The target is the type I-E CRISPR-associated protein Cas5/CasD from Thermotogota.

Target sequence: MKATLLLLRLEGVLQSWGIKARWDIRDTASAPTKSGVIGMIGCALGYRRDSVELANLFDRLKMAVRIENPGIITMDYHTVQGNLWTAAGNQRNHTIVSKRYYLQDASFLVILEGEKSHIESISAAIQNPKWPIYLGRKSCVPTRPVFEGLTEEYANLEEALRKIPWKWRGAQREPKTTPKTLQCFLEDERCERTRPDHAPMFPSRLYRLRGEKAFRVNLPNEG

Starting binder sequence: QNYFEYVRFLDDNFDLGKDMSDQEQLKLTKKNVGRFIKRQGLSDETVIYMIRQLKKIFKADRQ

Predicted structure:
């Protein structure tokens, strides 16, 4: 029996998949979080933050990630002090300091599994989003459409992770050596703490931290 | 270096510059994105796609 899978490719000059919101540090995970991806999909569907629709979306999908290119974690030390001018000409009278972390030049394959009709509706929304898609922060603009495809070629998420072909997908020059294995994260309700997602962006007693199984797959043959 | 000037400009625009007219935002976006993107070696198709998405983000942010 085959699963209905939505394939997304998250590629950009910068991405930011925050784990914890702090007033002075805006961090990033090394790969897209489920809460981040669900937020992006909810944006495409026109769902509000803190909505029941967004919480239901989180529950109805199972997610996997394969790191196609890990990129480089980089930090921007962002300071705004009094007497500085914004683009709108406003003047700020206090110091605002934050450390902002980004994934530079990363590329991720995100695979979502769910009911066929639901996956098809999400696919349509991603291809014609209500609100524009960005990779974590509004300044993190994708370098390509995030929609890759719909497929029923695989039995489940893990088979898809192992069999979907890999090739260089950056805008940058192809590296001299190819990786031997690819890092994967697979949602696993039985494994509680492989990589905890930050508390769901839709705080609910029904959404505990969900475990992710971390493992590597051999580089699939390129067809 | 150019990445962070670009990112700071966008973040400032989204966080602090919401009173700018659409023409001012578009002018600043085109100037900075063009300069930044050419230095990154991105293809023309990628540049066009990114600019199109930025325009959509600015339009949505205005609302």

All structures and outcomes here are computed rather than measured, with each effect judged by how a prediction model scores the interface.

What happens when the binder's first helix takes the swaps V7→N and L16→Y?

The variant scores below the baseline, which is the starting design. V7 packs against the target's L14 and Y102, whereas N7 meets target R49 in a different binding pose. Y16 reaches target W23 and I96, where L16 had no steady partner. Putting a polar amide on a hydrophobic patch may unseat the helix, but either swap could be responsible.

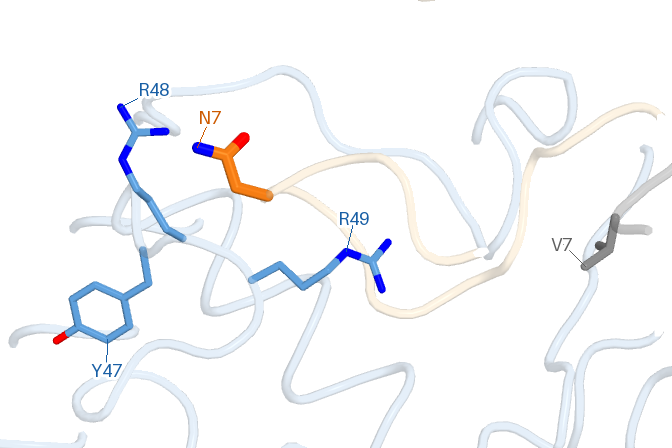
V7→N near target Y47, R48 and R49, with the old binder overlaid on the new pose (old side chain gray, new one orange, target residues blue). Throughout, dashed lines are the polar contacts of just the one model drawn; some don't hold up in repeat predictions, and the text doesn't count them.

How do F4→T and L10→Q, in the same helix, fare?

Predicted affinity decreases. The F4 ring rests on target T74, M75 and D76, while the smaller T4 finds no lasting contact. Position 10 trades target S139 for G136 as the binder docks differently. Both swaps remove hydrophobic surface, which plausibly weakens the helix's hold.

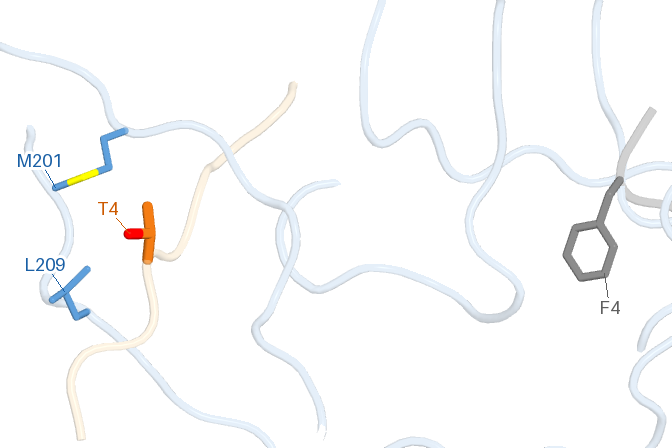
F4→T with target M201 and L209, the old binder overlaid on the new pose.

What about R8→T in the first helix with D61→E in the third?

Computed binding goes down. The baseline has salt bridges from R8 to target D76 and from D61 to target K138. In the variant's new pose, T8 only grazes target R49 and R205, and E61 has no steady partner. Glutamate keeps the negative charge, so losing the arginine is the more drastic chemical change.

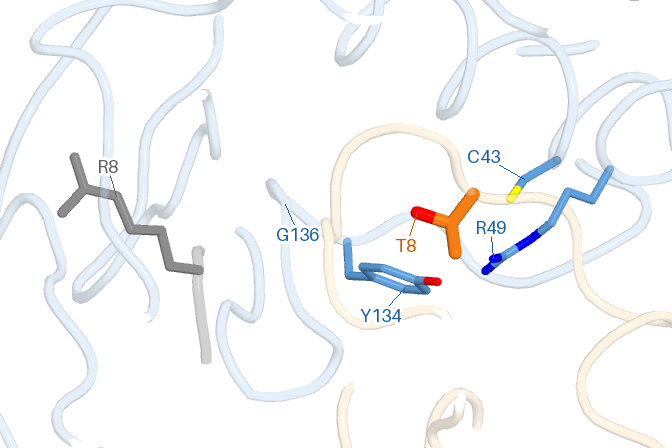
R8→T with target C43, R49, Y134 and G136, the old binder overlaid on the new pose.

What comes of pairing F4→Q with the loop swap L42→F?

The score is about level with the baseline, which stays. Q4 replaces ring packing with a hydrogen bond to the backbone of target M75. F42 keeps leucine's contact with target A171 and extends to V13 and T143. Binder D11 loses its salt bridge to target R137, so gains and losses may cancel.

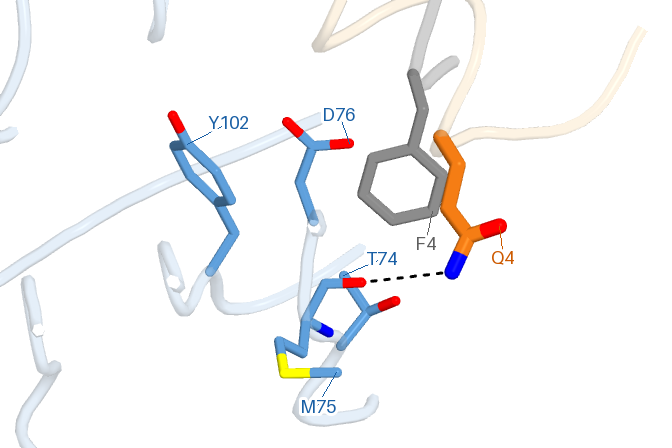
F4→Q beside target T74, M75, D76 and Y102.

And F4→L together with L54→V in the third helix?

This variant is expected to be a weaker binder. The pose changes, and L4 holds none of phenylalanine's contacts. V54 still touches target V141, as L54 does, but valine is shorter and less favorable in a helix, which could alter how the binder sits.

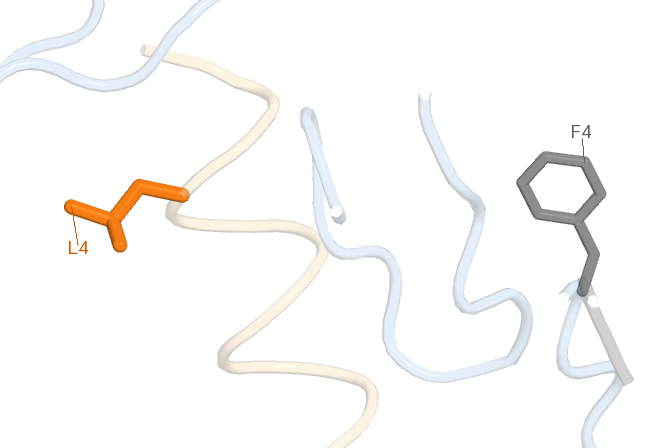
F4→L, with the old binder overlaid on the new pose and no target residue close enough to draw.

What do Y3→W in the first helix and T46→I in the third do?

Predicted affinity is essentially unchanged, and neither is kept. W3 packs on target V13 just as tyrosine does, and I46 takes over threonine's contact with target T143. The added hydrophobic bulk finds no new partners.

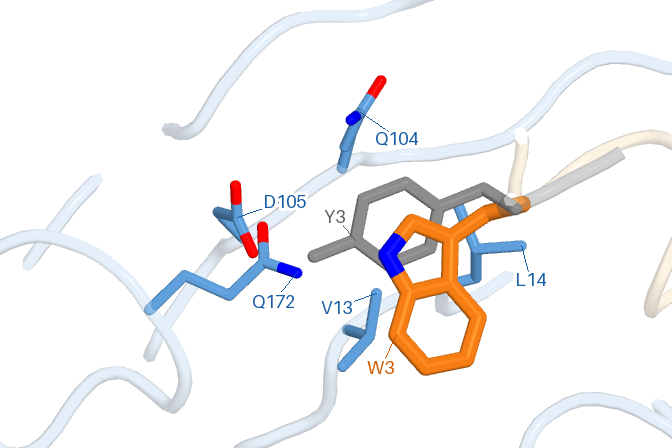
Y3→W beside target V13, L14, Q104, D105 and Q172.

How does the binder respond to L42→M and D61→A?

Computed binding holds steady, so the baseline remains. The flexible M42 adds target V13 and T143 to the existing contact with A171, while A61 gives up the salt bridge to target K138. Either that bridge contributes little or the extra packing compensates.

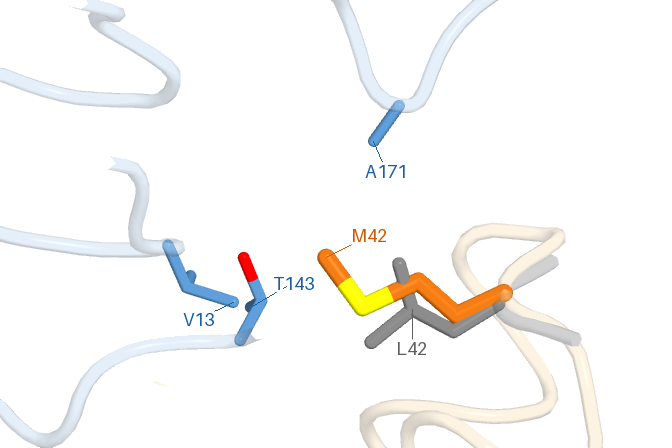
L42→M among target V13, T143 and A171.

What if F4→L is paired with Q25→S in the second helix?

The variant scores about the same as the baseline and is set aside. L4 keeps target D76, loses T74 and M75, and picks up Y102. Position 25 has no steady target contact either way. Since leucine is tolerated here, the earlier decline probably came from L54→V or from that particular combination.

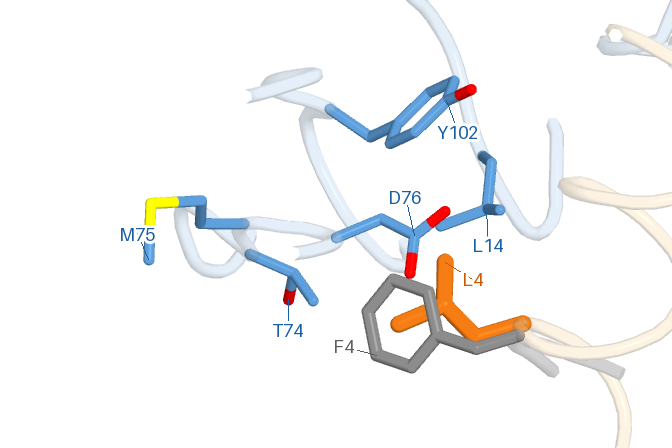
F4→L beside target L14, T74, M75, D76 and Y102.

Where do Y6→F and I57→V, in the first and third helices, lead?

Predicted affinity increases, and this variant becomes the baseline. Y6 only brushes target S139 and V141, and F6 makes no steady contact. V57 retains isoleucine's partners, target P132, Y134 and K138.

The larger change is a shift in pose. Binder D22 forms a salt bridge with target K138 and binder L28 settles on target D76 and H78, while binder Y3 leaves target V13. Trimming these side chains may permit the shift, but neither swap can be credited alone.

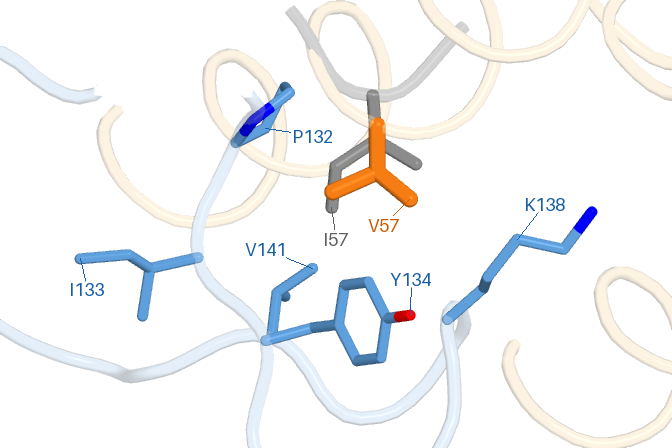
I57→V among target P132, I133, Y134, K138 and V141.

What follows from E24→V and L28→Q in the second helix?

Computed binding goes down sharply. In the baseline, E24 packs on target H78 and hydrogen-bonds to the backbone of T79, while L28 lies against target D76 and H78. Neither replacement keeps a steady contact, and the pose shifts. Valine's side chain cannot hydrogen-bond and glutamine is more polar than leucine, which likely loosens this helix from the target.

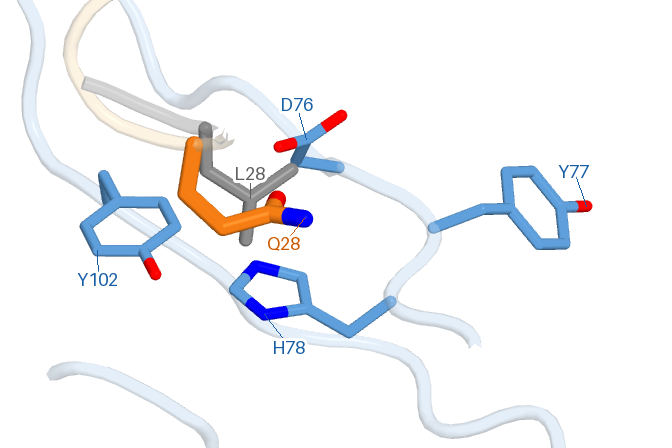
L28→Q near target D76, Y77, H78 and Y102.

How does V57→Y with D61→N, both in the third helix, compare?

It is inferior to the baseline by the score. Y57 keeps target P132 but exchanges Y134 and K138 for I133 and V141, with a hydrogen bond to the I133 backbone. Neutral N61 cannot maintain the salt bridge to target K138, and binder D22 loses its bridge too as the pose shifts. Added bulk and lost charge could both contribute.

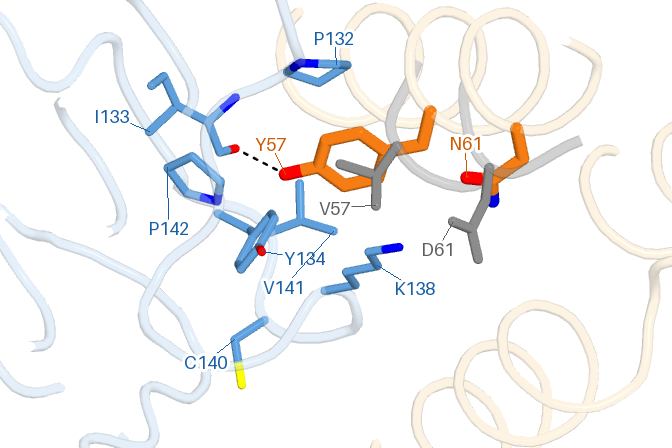
V57→Y and D61→N with target P132, I133, Y134, K138, C140, V141 and P142.

What is the effect of G17→I in the first helix and Q40→R in the second?

The variant is expected to be a much stronger binder, and both swaps enter the baseline. Q40 touches target Q172, whereas the longer, positive R40 packs on target Q104 and forms a salt bridge with D105. Position 17 has no steady target contact before or after, though replacing glycine may stiffen the helix.

The pose shifts again. Binder D22 and L28 let go, while binder Y3 packs on target V13 and L14 and hydrogen-bonds to the S139 backbone. The gain belongs to the pair, since neither swap is tested alone.

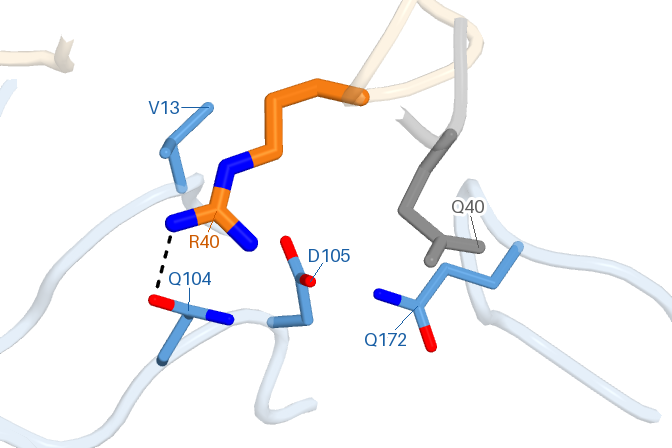
Q40→R beside target V13, Q104, D105 and Q172.

What about Y3→R with G41→A in the loop?

The variant scores far below the baseline. Y3 packs on target V13, L14 and S139 and hydrogen-bonds to the backbones of S139 and V141. R3 keeps L14 but turns toward target T74 and M75, hydrogen-bonding there instead. A charged chain is probably a poor substitute for the ring at this largely hydrophobic spot. A41 loses only a faint contact with target A171, but replacing glycine could also strain the loop.

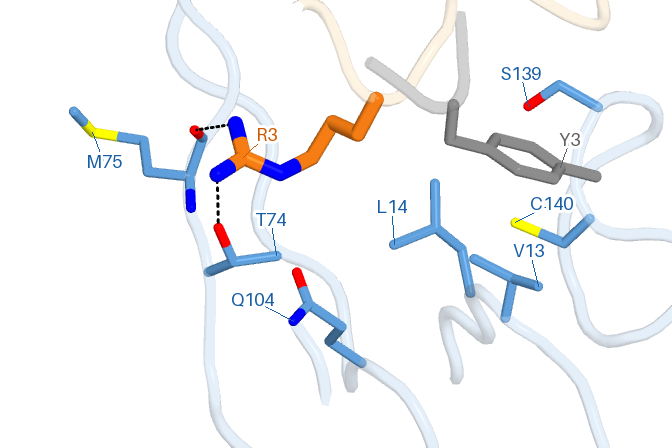
Y3→R with target V13, L14, T74, M75, Q104, S139 and C140.

How do R40→Y and V57→E turn out?

Predicted affinity barely moves, and the baseline stands. Y40 gives up the salt bridge to target D105 but packs on V13 and Q104. E57 loses valine's contact with target P132, stays against K138 and hydrogen-bonds to S139. Each position seems able to trade one kind of interaction for another.

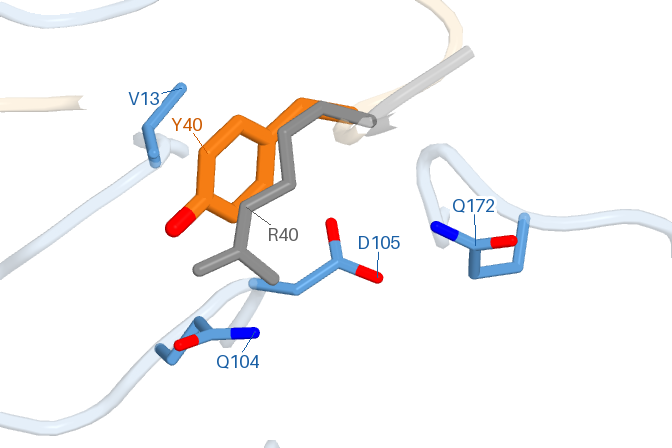
R40→Y beside target V13, Q104, D105 and Q172.

What happens with V57→Y and A60→I in the third helix?

Computed binding goes down by a large margin. Y57 keeps target K138 and moves from P132 to Y134, while I60 rests on target P132 as alanine does. These contacts alone do not explain the drop. Both variants carrying Y57 score lower, which suggests crowding, though each includes another swap.

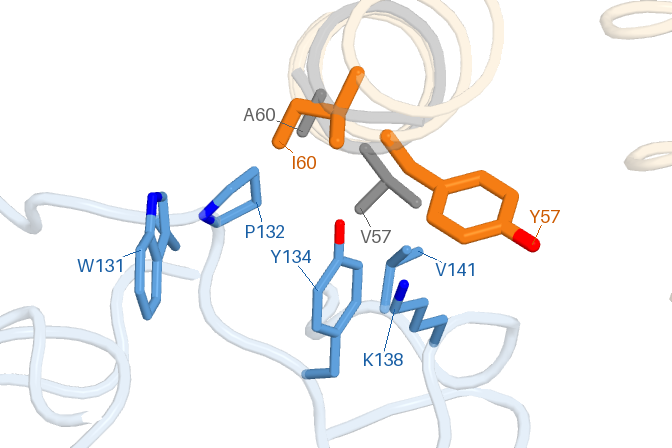
V57→Y and A60→I with target W131, P132, Y134, K138 and V141.

And L16→K in the first helix with R40→Q?

The score is roughly that of the baseline, which is retained. Position 16 has no steady target contact with either residue. Q40 loses the salt bridge and only skims target Q104, D105 and their neighbors. Restoring glutamine at so little cost suggests that the bridge is dispensable and that G17→I may account for much of the earlier gain.

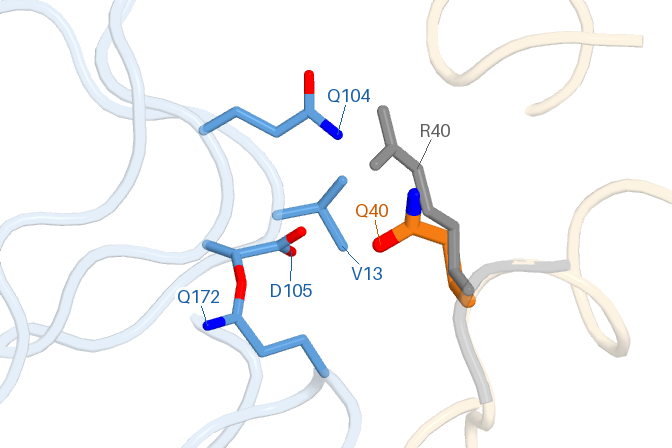
R40→Q near target V13, Q104, D105 and Q172.

Which design comes out best overall?

It carries Y6→F, G17→I, Q40→R and I57→V, and scores far above the start, with a confidently predicted interface.

Final binder sequence: QNYFEFVRFLDDNFDLIKDMSDQEQLKLTKKNVGRFIKRRGLSDETVIYMIRQLKKVFKADRQ

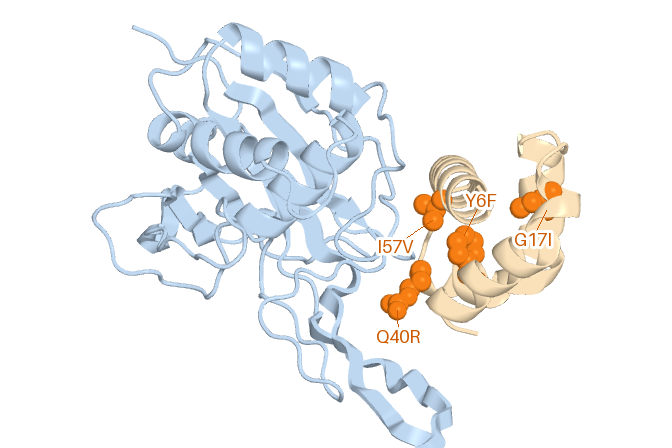
The final complex, with the target pale blue, the binder pale orange and side chains that differ from the start shown as orange spheres.

What does this target want from a binder?

The predictions favor hydrophobic packing around the target's V13, L14 and V141. Binder Y3 suits this patch with a ring for packing and a hydroxyl for backbone hydrogen bonds. Binder F4 covers target L14, D76 and Y102, while binder F36, L42 and M50 gather on target V13. Position 42 also accepted phenylalanine or methionine in the starting design.

The third helix carries much of the rest. Binder T46 and Y49 lie along target P142 to P145, binder M50, Q53 and L54 meet target V141, and binder K56, V57 and A60 cover target P132. The predictions favor modest side chains at 57 and 60, although 57 also tolerates glutamate. The salt bridges from binder R40 to target D105 and from binder D61 to target K138 appear replaceable. F6 and I17 are worth keeping despite having no steady target contacts.

With the caution that every swap came in a pair, the predictions argue against arginine at binder position 3 or alanine at 41, valine at 54, extra bulk at 57 and 60, and polar replacements for hydrophobic residues that hold a pose in place.